Interviewer: What surface does this minibinder cover?

Designer: A patch of helices and loops on a bacterial calcineurin-like phosphoesterase domain-containing protein, mixing charged side chains with nonpolar ones. All structures and outcomes here are computed, not measured.

Interviewer: The target sequence is: MTPTVPEGEVVYAIGDIHGRTDLLSALLALIAQDAARSDHSKKTLVFLGDYVDRGPDSRGVIDMLSRGPLDGSKRIVLKGNHEQFLLDFLNDPGCLDSWCRNGGEPTLASYGVDIDRLERIGARRGWREAFMAALPPTHLRFLESLELTCVVGDYVFVHAGLRPGVPLAAQVADDLLWIRHEFLEAQEPFGKIVVHGHTPGDKPVVRTNRIGIDTGAVFTGCLTALRLANGTRDFLQTDG

The binder starts as: MERKELISIFDFHVKPEKKIIKEVGDSKIYPALDDILNIFYQRIENNENLTEEEKKELKEEFKEKIK

Folding the sequences together gives this model.
């Protein structure tokens, strides 16, 4: 049987954004135009995580996403491994080096944290305090509220993927945020079609058991949304 | 995309990531460098302006650049 979302619903899943407010704005406009072309009783946007790091405007992406939708659509915001790096740093300043190796410095800079000055005065603990002072409470609440998975119809949405052979209810957060090869290479069904980001490619990947929509927007300029309606699948993409 | 542009865009993304590795220490494979390489392998493979020989040469060149 063809995988479906519930009748009358449309779902748009959005891949890894990594601080590209320009691309997010453009893609949301494409989604709005697309949604206006047909009647739907319910419109859901699912953001797959990795809103921060690498790109220039992580603060801006969080600001855009933390303000609820104005058009009556439902918004589901999933956690990516990069949001987990950020949250770990807030709880443990010793996580700074690991986060920076994964592109955290541009995130700090987007919140006005003067990395060069703090380095010059040797204030290793000052990075966390400066970031905490700059982080709006609304942004912190947003980041702490991120979900790990969601299900709509025959689809499950997750940042990275699922561990093969493990029921959805038994999946552990580390796999949901980090899995690659074990998931990407699995040929067995997961019971639902897995829509995911995390592992980028130049184009979307469609398999019988999964759809990958991380098109490496921060590097390629191509931010991808997957549109699901009435058993059809379409892609909307920013110009690269 | 022309070969020259592809190289330029690749170098633009690799240079900052290699700087980060140098500054915070070595050893760990940086996911960003692997991600960049994989994306560009696919971009090379799908490029209509490159011969099969040029695709092979460019892939090898990019692999060396991230070492």
């Amino acid at each position: 049987m063809t995988p479906t979302v519930p009748e009358g619903e449309v779902v748009y899943a959005i891949g890894d954004i990594h601080g590209r407010t320009d691309l997010l704005s453009a893609l949301l406009a494409l989604i709005a135009q697309d949604a206006a072309r047909s009647d739907h009783s319910k419109k859901t946007l699912v953001f797959l995580g990795d809103y921060v790091d690498r790109g220039p405007d992580s603060r801006g992406v969080i600001d855009m996403l933390s303000r609820g939708p104005l058009d009556g659509s439902k918004r589901i915001v999933l956690k990516g491994n990069h949001e987990q790096f950020l949250l770990d740093f807030l709880n443990d300043p010793g996580c700074l080096d690991s986060w920076c190796r994964n592109g955290g410095e541009p995130t700090l800079a987007s919140y006005g944290v003067d990395i060069d000055r703090l380095e010059r005065i040797g204030a290793r603990r000052g990075w966390r305090e400066a970031f905490m002072a700059a982080l709006p409470p609304t942004h912190l609440r947003f980041l702490e509220s991120l979900e790990l998975t969601c299900v709509v119809g025959d689809y499950v949405f997750v940042h990275a993927g699922l561990r093969p052979g493990v029921p959805l209810a038994a999946q552990v957060a580390d796999d949901l945020l980090w899995i690659r090869h074990e998931f990407l290479e699995a040929q067995e069904p997961f019971g639902k079609i897995v829509v995911h980001g995390h592992t980028p490619g130049d184009k979307p990947v469609v398999r019988t058991n999964r759809i990958g929509i991380d098109t490496g927007a921060v590097f390629t300029g191509c931010l991808t949304a997957l549109r699901l309606a009435n058993g059809t699948r379409d892609f909307l993409q920013t110009d690269g | 995309m022309e070969r020259k542009e592809l190289i330029s865009i690749f170098d633009f993304h690799v240079k900052p990531e290699k700087k980060i590795i140098k500054e915070v220490g070595d050893s760990k494979i940086y996911p960003a460098l692997d991600d960049i390489l994989n994306i560009f392998y696919q971009r090379i493979e799908n490029n209509e302006n490159l011969t099969e020989e040029e695709k092979k040469e460019l892939k090898e060149e990019f692999k060396e650049k991230i070492k």

In the first trial, do glutamate in place of Ala32 and tyrosine in place of Gln42, both in binder helix 2, disrupt association?

Designer: Yes, it is predicted to weaken. Ala32 grazes target Arg54, while Gln42 lies against target Gly201 and hydrogen-bonds to the Asp202 backbone. A ring may fit that loop poorly, but the variant has no reliable pose, and either edit could be responsible.

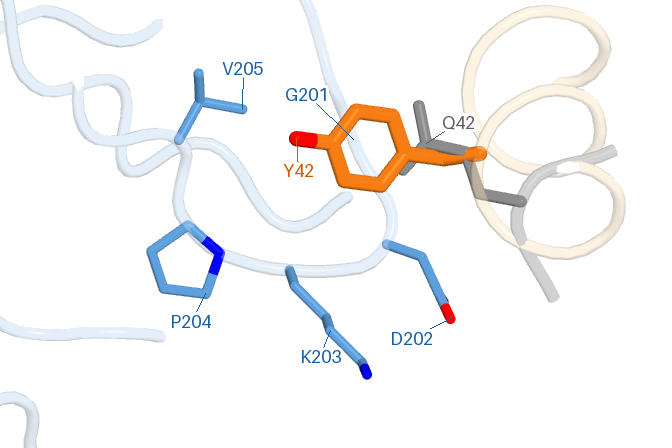
Tyrosine in place of Gln42 near target Gly201 and Asp202, with the old side chain gray, the new orange and target residues blue. Dashes in these pictures mark polar contacts in a single prediction; some don't hold up in repeat predictions, and the text doesn't count them.

Interviewer: With tryptophan in place of Asp35 and lysine in place of Arg43, does the binder hold more tightly than the incumbent, our best design so far?

Designer: No, far less tightly in the prediction. On helix 2, Asp35 forms salt bridges with target Arg54 and Arg180, and Arg43 with target Asp202. Lysine keeps its charge, whereas tryptophan trades charge for bulk. That makes tryptophan the likelier culprit, though the pose is too uncertain to tell.

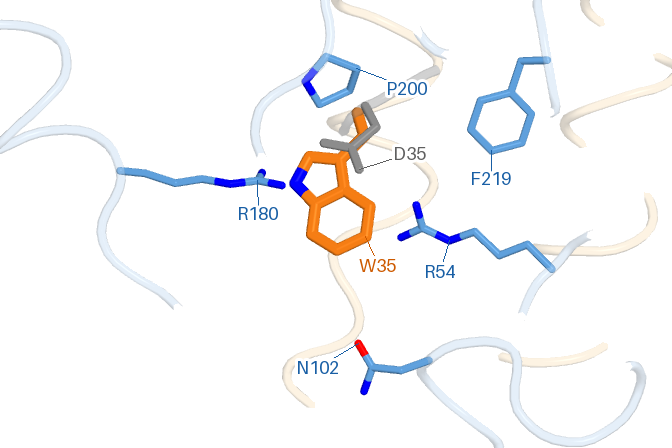
Tryptophan in place of Asp35, laid onto the earlier pose, near target Arg54 and Arg180.

Interviewer: Which way do methionine in place of Ile36 and leucine in place of Asn38 push binding?

Designer: Predicted binding stays about level, so the incumbent remains. Both sit in helix 2. Methionine rests on target Phe219 as isoleucine does. Leucine loses the hydrogen bond to the target's Pro200 backbone, while binder Ala32 settles against target Arg54. That bond seems dispensable, unless the changes offset each other.

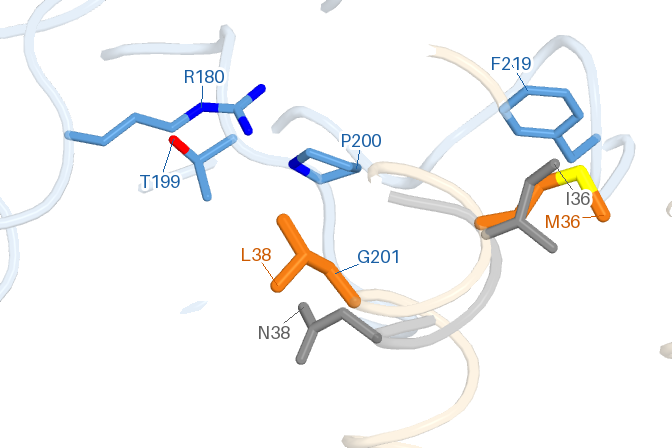
Leucine in place of Asn38 and methionine in place of Ile36, near target Pro200 and Phe219.

Interviewer: Suppose we have threonine in place of Ile20, in helix 1, and alanine in place of Gln42. Is this a poorer binder?

Designer: Yes, it is predicted to be. Ile20 only brushes target Cys100, while alanine is too short to reproduce Gln42's fit along the target's Gly201 and Asp202. That loss could matter, but no dependable pose emerges and the edits are not separated.

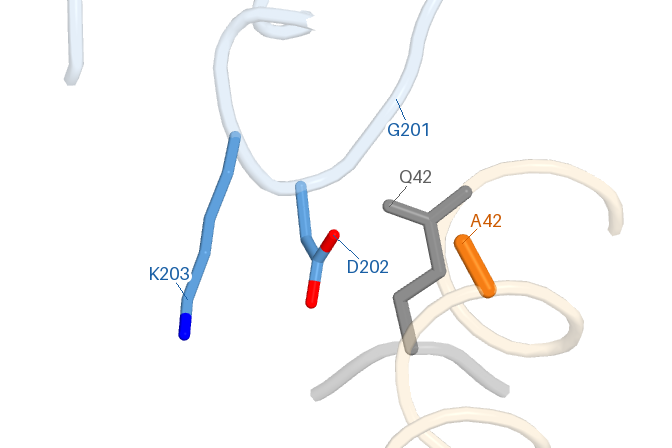
Alanine in place of Gln42, near target Gly201, Asp202 and Lys203.

Interviewer: Tell me whether tyrosine in place of Val24 affects binding.

Designer: It seems to: predicted binding improves, making this the incumbent. From helix 1, valine reaches only target Arg101. Tyrosine lies against target Asp97, Cys100 and Glu105, hydrogen-bonds to Glu105, and bonds through its backbone to Arg101, which binder Ile20 now touches too. A broad ring with a polar tip apparently suits this partly charged surface.

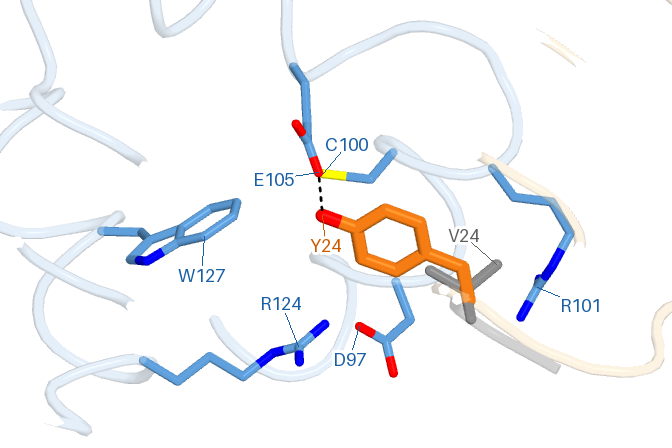
Tyrosine in place of Val24, near target Asp97, Cys100, Arg101 and Glu105.

Interviewer: Rank phenylalanine in place of Ile39 against the incumbent.

Designer: The incumbent is predicted to bind far more strongly. Ile39, in helix 2, nestles among target Pro200, Gly201, Phe219 and Thr220. The variant cannot be placed with confidence. Since both side chains are hydrophobic, I infer that the ring is the wrong size or shape.

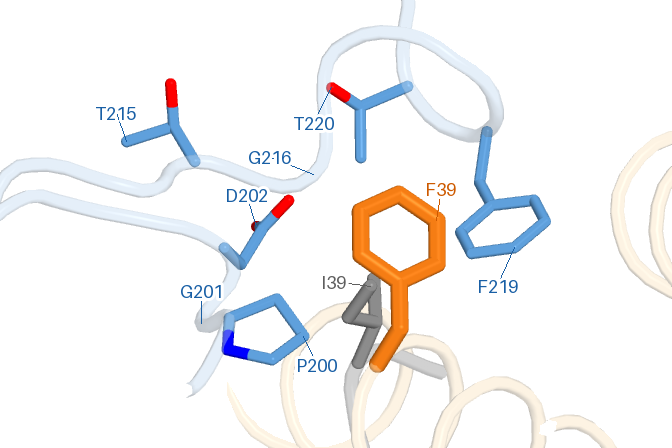
Phenylalanine in place of Ile39, laid onto the earlier pose, near target Pro200, Gly201, Phe219 and Thr220.

Interviewer: Do threonine in place of Gln42 and asparagine in place of Arg43 disrupt association?

Designer: Yes, severely, by the prediction. Both original residues grip target Asp202, and Arg43 also hydrogen-bonds to the target's Thr220 backbone. The shorter, neutral replacements cannot make a salt bridge and may fall short of the loop, though their placement is unresolved.

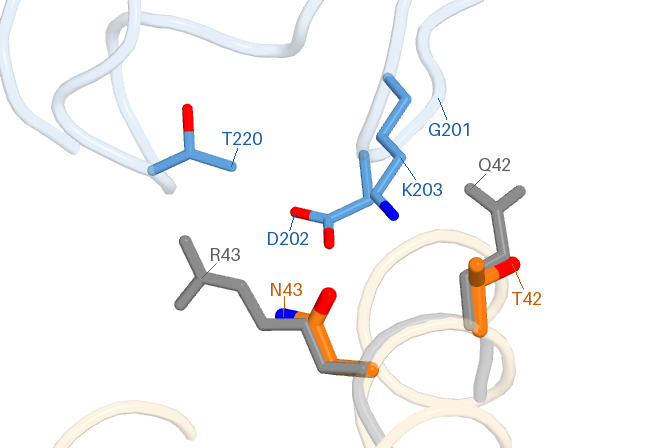
Asparagine in place of Arg43 and threonine in place of Gln42, laid onto the earlier pose, near target Asp202 and Thr220.

Interviewer: With glycine in place of Ile29 and serine in place of Tyr30, does the binder hold more tightly than the incumbent?

Designer: Yes, it is predicted to, and both edits carry forward. These loop positions make no lasting contact with the target before or after, so contacts don't explain the gain. Smaller residues might let the loop between the helices settle more easily.

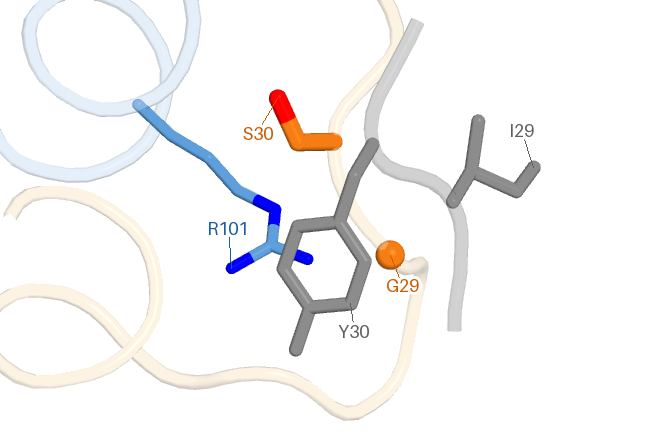
Serine in place of Tyr30 and glycine in place of Ile29, with target Arg101.

Interviewer: Which way do phenylalanine in place of His13 and phenylalanine in place of Ser30 push binding?

Designer: Downward, in the model. In helix 1, Phe13 still touches target Phe219 but loses histidine's hydrogen bond to its backbone. Phe30 gains packing against target Trp178, Arg180 and His198, plus backbone bonds to Arg54 and Asn102. Meanwhile binder Ile39 leaves target Phe219, and binder Arg43 leaves target Thr220. The new contacts may come at the expense of the established fit.

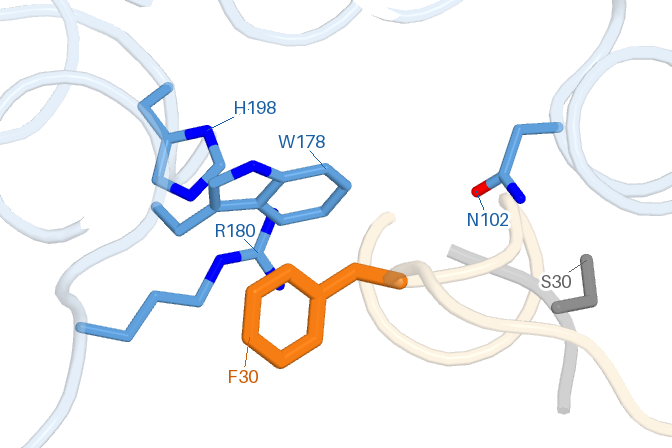
Phenylalanine in place of Ser30, with the old binder laid onto the new pose, near target Trp178, Arg180 and His198.

Interviewer: Suppose we have phenylalanine in place of Glu23 and isoleucine in place of Asp35. Is this a poorer binder?

Designer: Yes, a far poorer one is predicted. Glu23, in helix 1, sits near the like charges of target Glu105 and Glu119, so neutralizing it might help. But isoleucine cannot keep Asp35's salt bridge to target Arg180. No trustworthy pose results. Both variants lacking Asp35 fare badly, which suggests its charge matters, although each carries another edit.

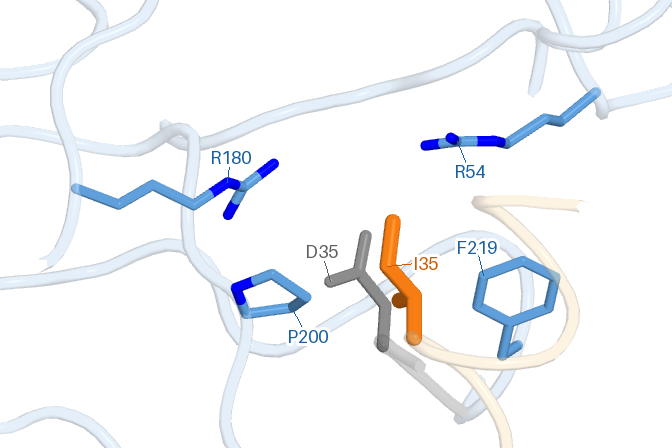
Isoleucine in place of Asp35, near target Arg54, Arg180 and Pro200.

Interviewer: Tell me whether isoleucine in place of Tyr24 affects binding.

Designer: It seems to: modelled binding weakens. Like valine, isoleucine reaches only target Arg101, giving up Asp97, Cys100 and the hydrogen bond to Glu105. Binder Ile20 leaves Arg101, and although binder Ile21, Asp26 and Pro31 gather around it, they apparently cannot make up for the tyrosine.

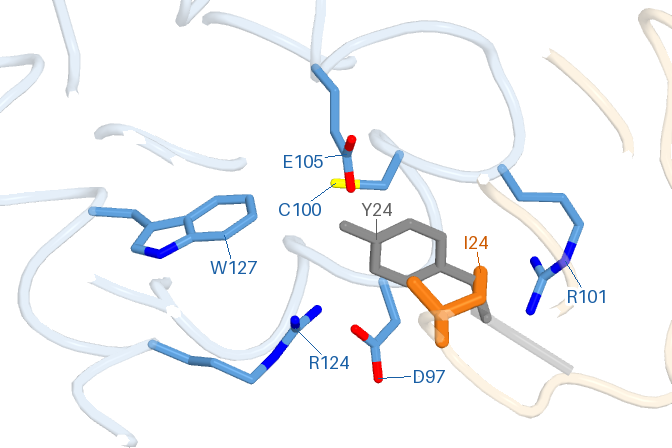
Isoleucine in place of Tyr24, near target Asp97, Cys100, Arg101 and Glu105.

Interviewer: Rank aspartate in place of Tyr24 against the incumbent.

Designer: The incumbent is far stronger in the prediction. Aspartate merely skims target Arg101, and binder Ile20 again loses its hold there. Besides giving up the ring's coverage, it brings negative charge toward target Asp97 and Glu105, which may be why it fares worse than isoleucine.

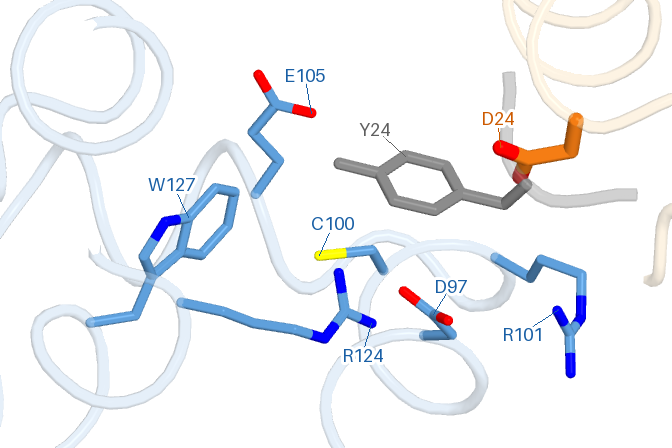
Aspartate in place of Tyr24, near target Asp97, Arg101 and Glu105.

Interviewer: Does alanine in place of Gly25 disrupt association?

Designer: Yes, the predicted loss is large. This loop glycine hardly meets target Arg101, and alanine makes no stable contact. Binder Asn38 loses its bond to target Pro200, while binder Asp35 gains a salt bridge to target Arg54. Those shifts hardly explain the drop. Perhaps the turn needs a backbone shape that only glycine adopts easily.

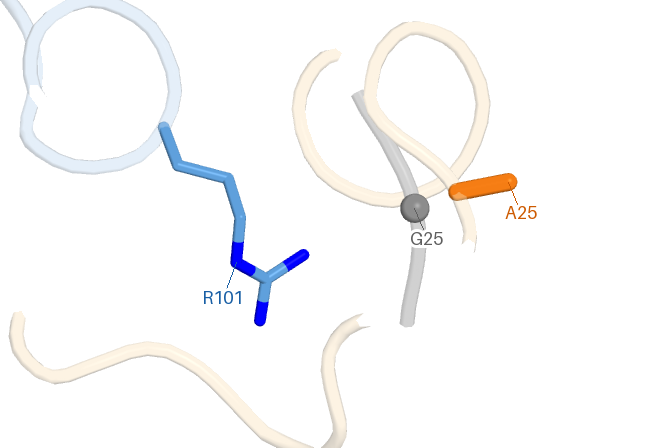
Alanine in place of Gly25, with target Arg101.

Interviewer: With lysine in place of Glu23 and glutamate in place of Pro31, does the binder hold more tightly than the incumbent?

Designer: Yes, tighter binding is predicted, and this becomes the incumbent. Lys23 turns repulsion from target Glu105 and Glu119 into salt bridges. In helix 2, Pro31 scarcely reaches target Asn102, whereas Glu31 pairs with target Arg54 and Arg180 and hydrogen-bonds to Asn81 and His82. Binder Gln42 also gains a bond to the target's Lys203 backbone. Both edits complement local charge, so neither gets sole credit.

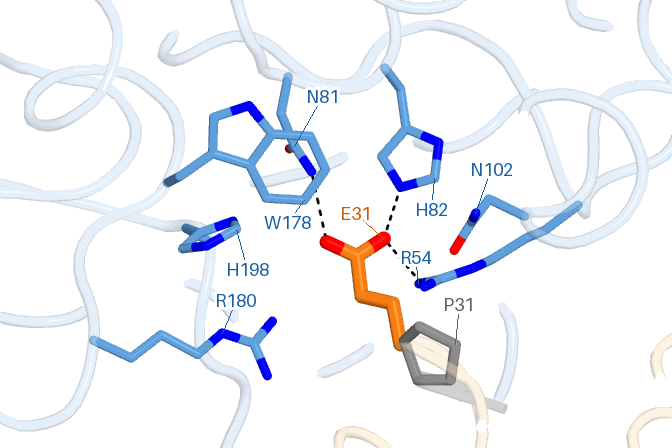
Glutamate in place of Pro31, near target Arg54, Asn81, His82 and Arg180.

Interviewer: Which way does histidine in place of Arg43 push binding?

Designer: The prediction moves downward. Histidine still touches target Asp202, but a hydrogen bond replaces the salt bridge. Binder Asn46 gains a bond to Asp202, while Ile39 slips off it and Gln42 lets go of target Lys203. A long, positive side chain seems to anchor this end better.

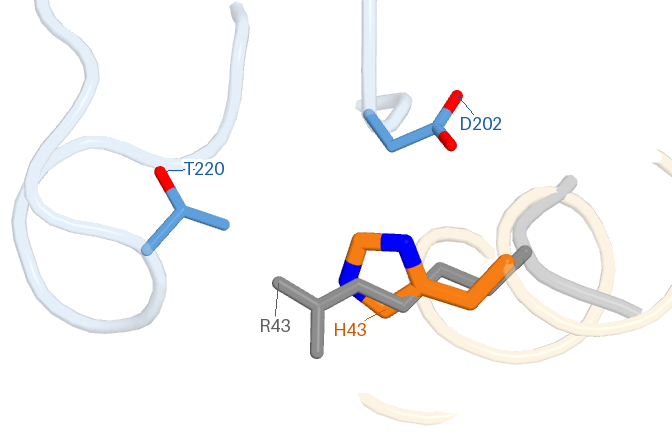
Histidine in place of Arg43, near target Asp202 and Thr220.

Interviewer: Suppose we have tryptophan in place of Asp34 and valine in place of Arg43. Is this a poorer binder?

Designer: Yes, much poorer, as computed. Asp34, in helix 2, lightly touches target Arg180, and tryptophan finds no steady partner. Valine rests against target Asp202 with no charge to offer, and binder Gln42 again loses target Lys203. That echoes the histidine trial, though tryptophan may add to the cost.

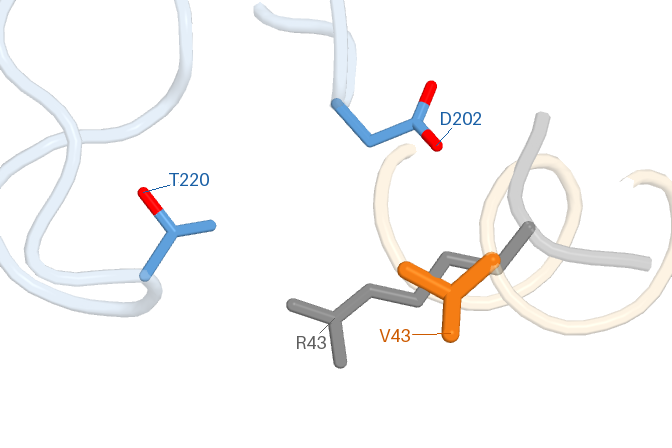
Valine in place of Arg43, near target Asp202 and Thr220.

Interviewer: Tell me whether glutamate in place of Lys28 and tyrosine in place of Ala32 affect binding.

Designer: They seem to: predicted binding falls. Loop position 28 stays clear of the target either way. Tyr32 presses on target Arg54 and Val218, where alanine makes only glancing contacts. Binder Phe40 gains target Phe219, but Ile39 loses target Asp202. The ring may nudge helix 2 aside, though the contacts don't settle the cause.

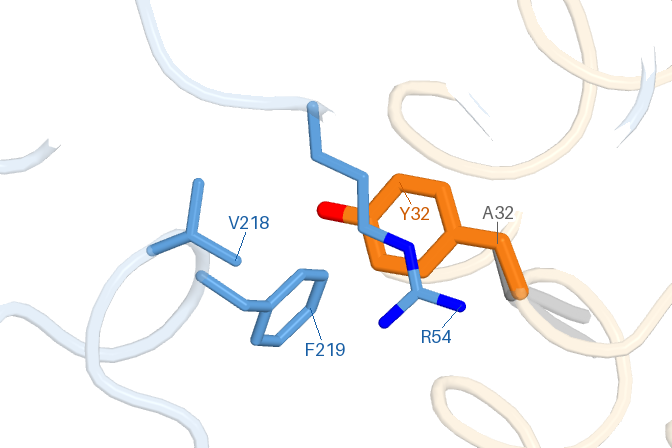
Tyrosine in place of Ala32, near target Arg54, Val218 and Phe219.

Interviewer: Which design comes out best overall?

Designer: The one carrying Lys23, Tyr24, Gly29, Ser30 and Glu31. It is predicted to bind far better than the start, with a confidently modelled interface.

Its sequence is: MERKELISIFDFHVKPEKKIIKKYGDSKGSEALDDILNIFYQRIENNENLTEEEKKELKEEFKEKIK

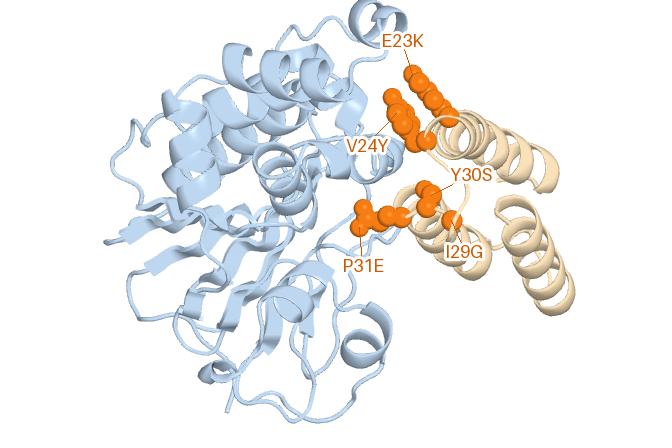
The final complex, with the target pale blue, the binder pale orange and side chains that differ from the start as orange spheres.

Interviewer: What does this target want from a binder?

Designer: The predictions favor matched charges: acids at binder positions 31 and 35 for target Arg54 and Arg180, lysine at 23 for target Glu105 and Glu119, and arginine at 43 for target Asp202. They favor tyrosine at 24, spanning target Asp97 to Glu105, with Ile20 against target Arg101.

Along the target's Pro200 loop and Phe219, the best model uses binder His13 and Gln42 for hydrogen bonds to the backbone, and aliphatic side chains at 36 and 39 for packing. In the binder's loop, the predictions favor keeping Gly25, with small residues at 29 and 30.

They disfavor a bulky ring at 39, an acid or a small branched side chain at 24, and losing the charge at 43 or, less certainly, at 35. Extra contacts from rings at 30 or 32 bring no predicted gain in the combinations tried.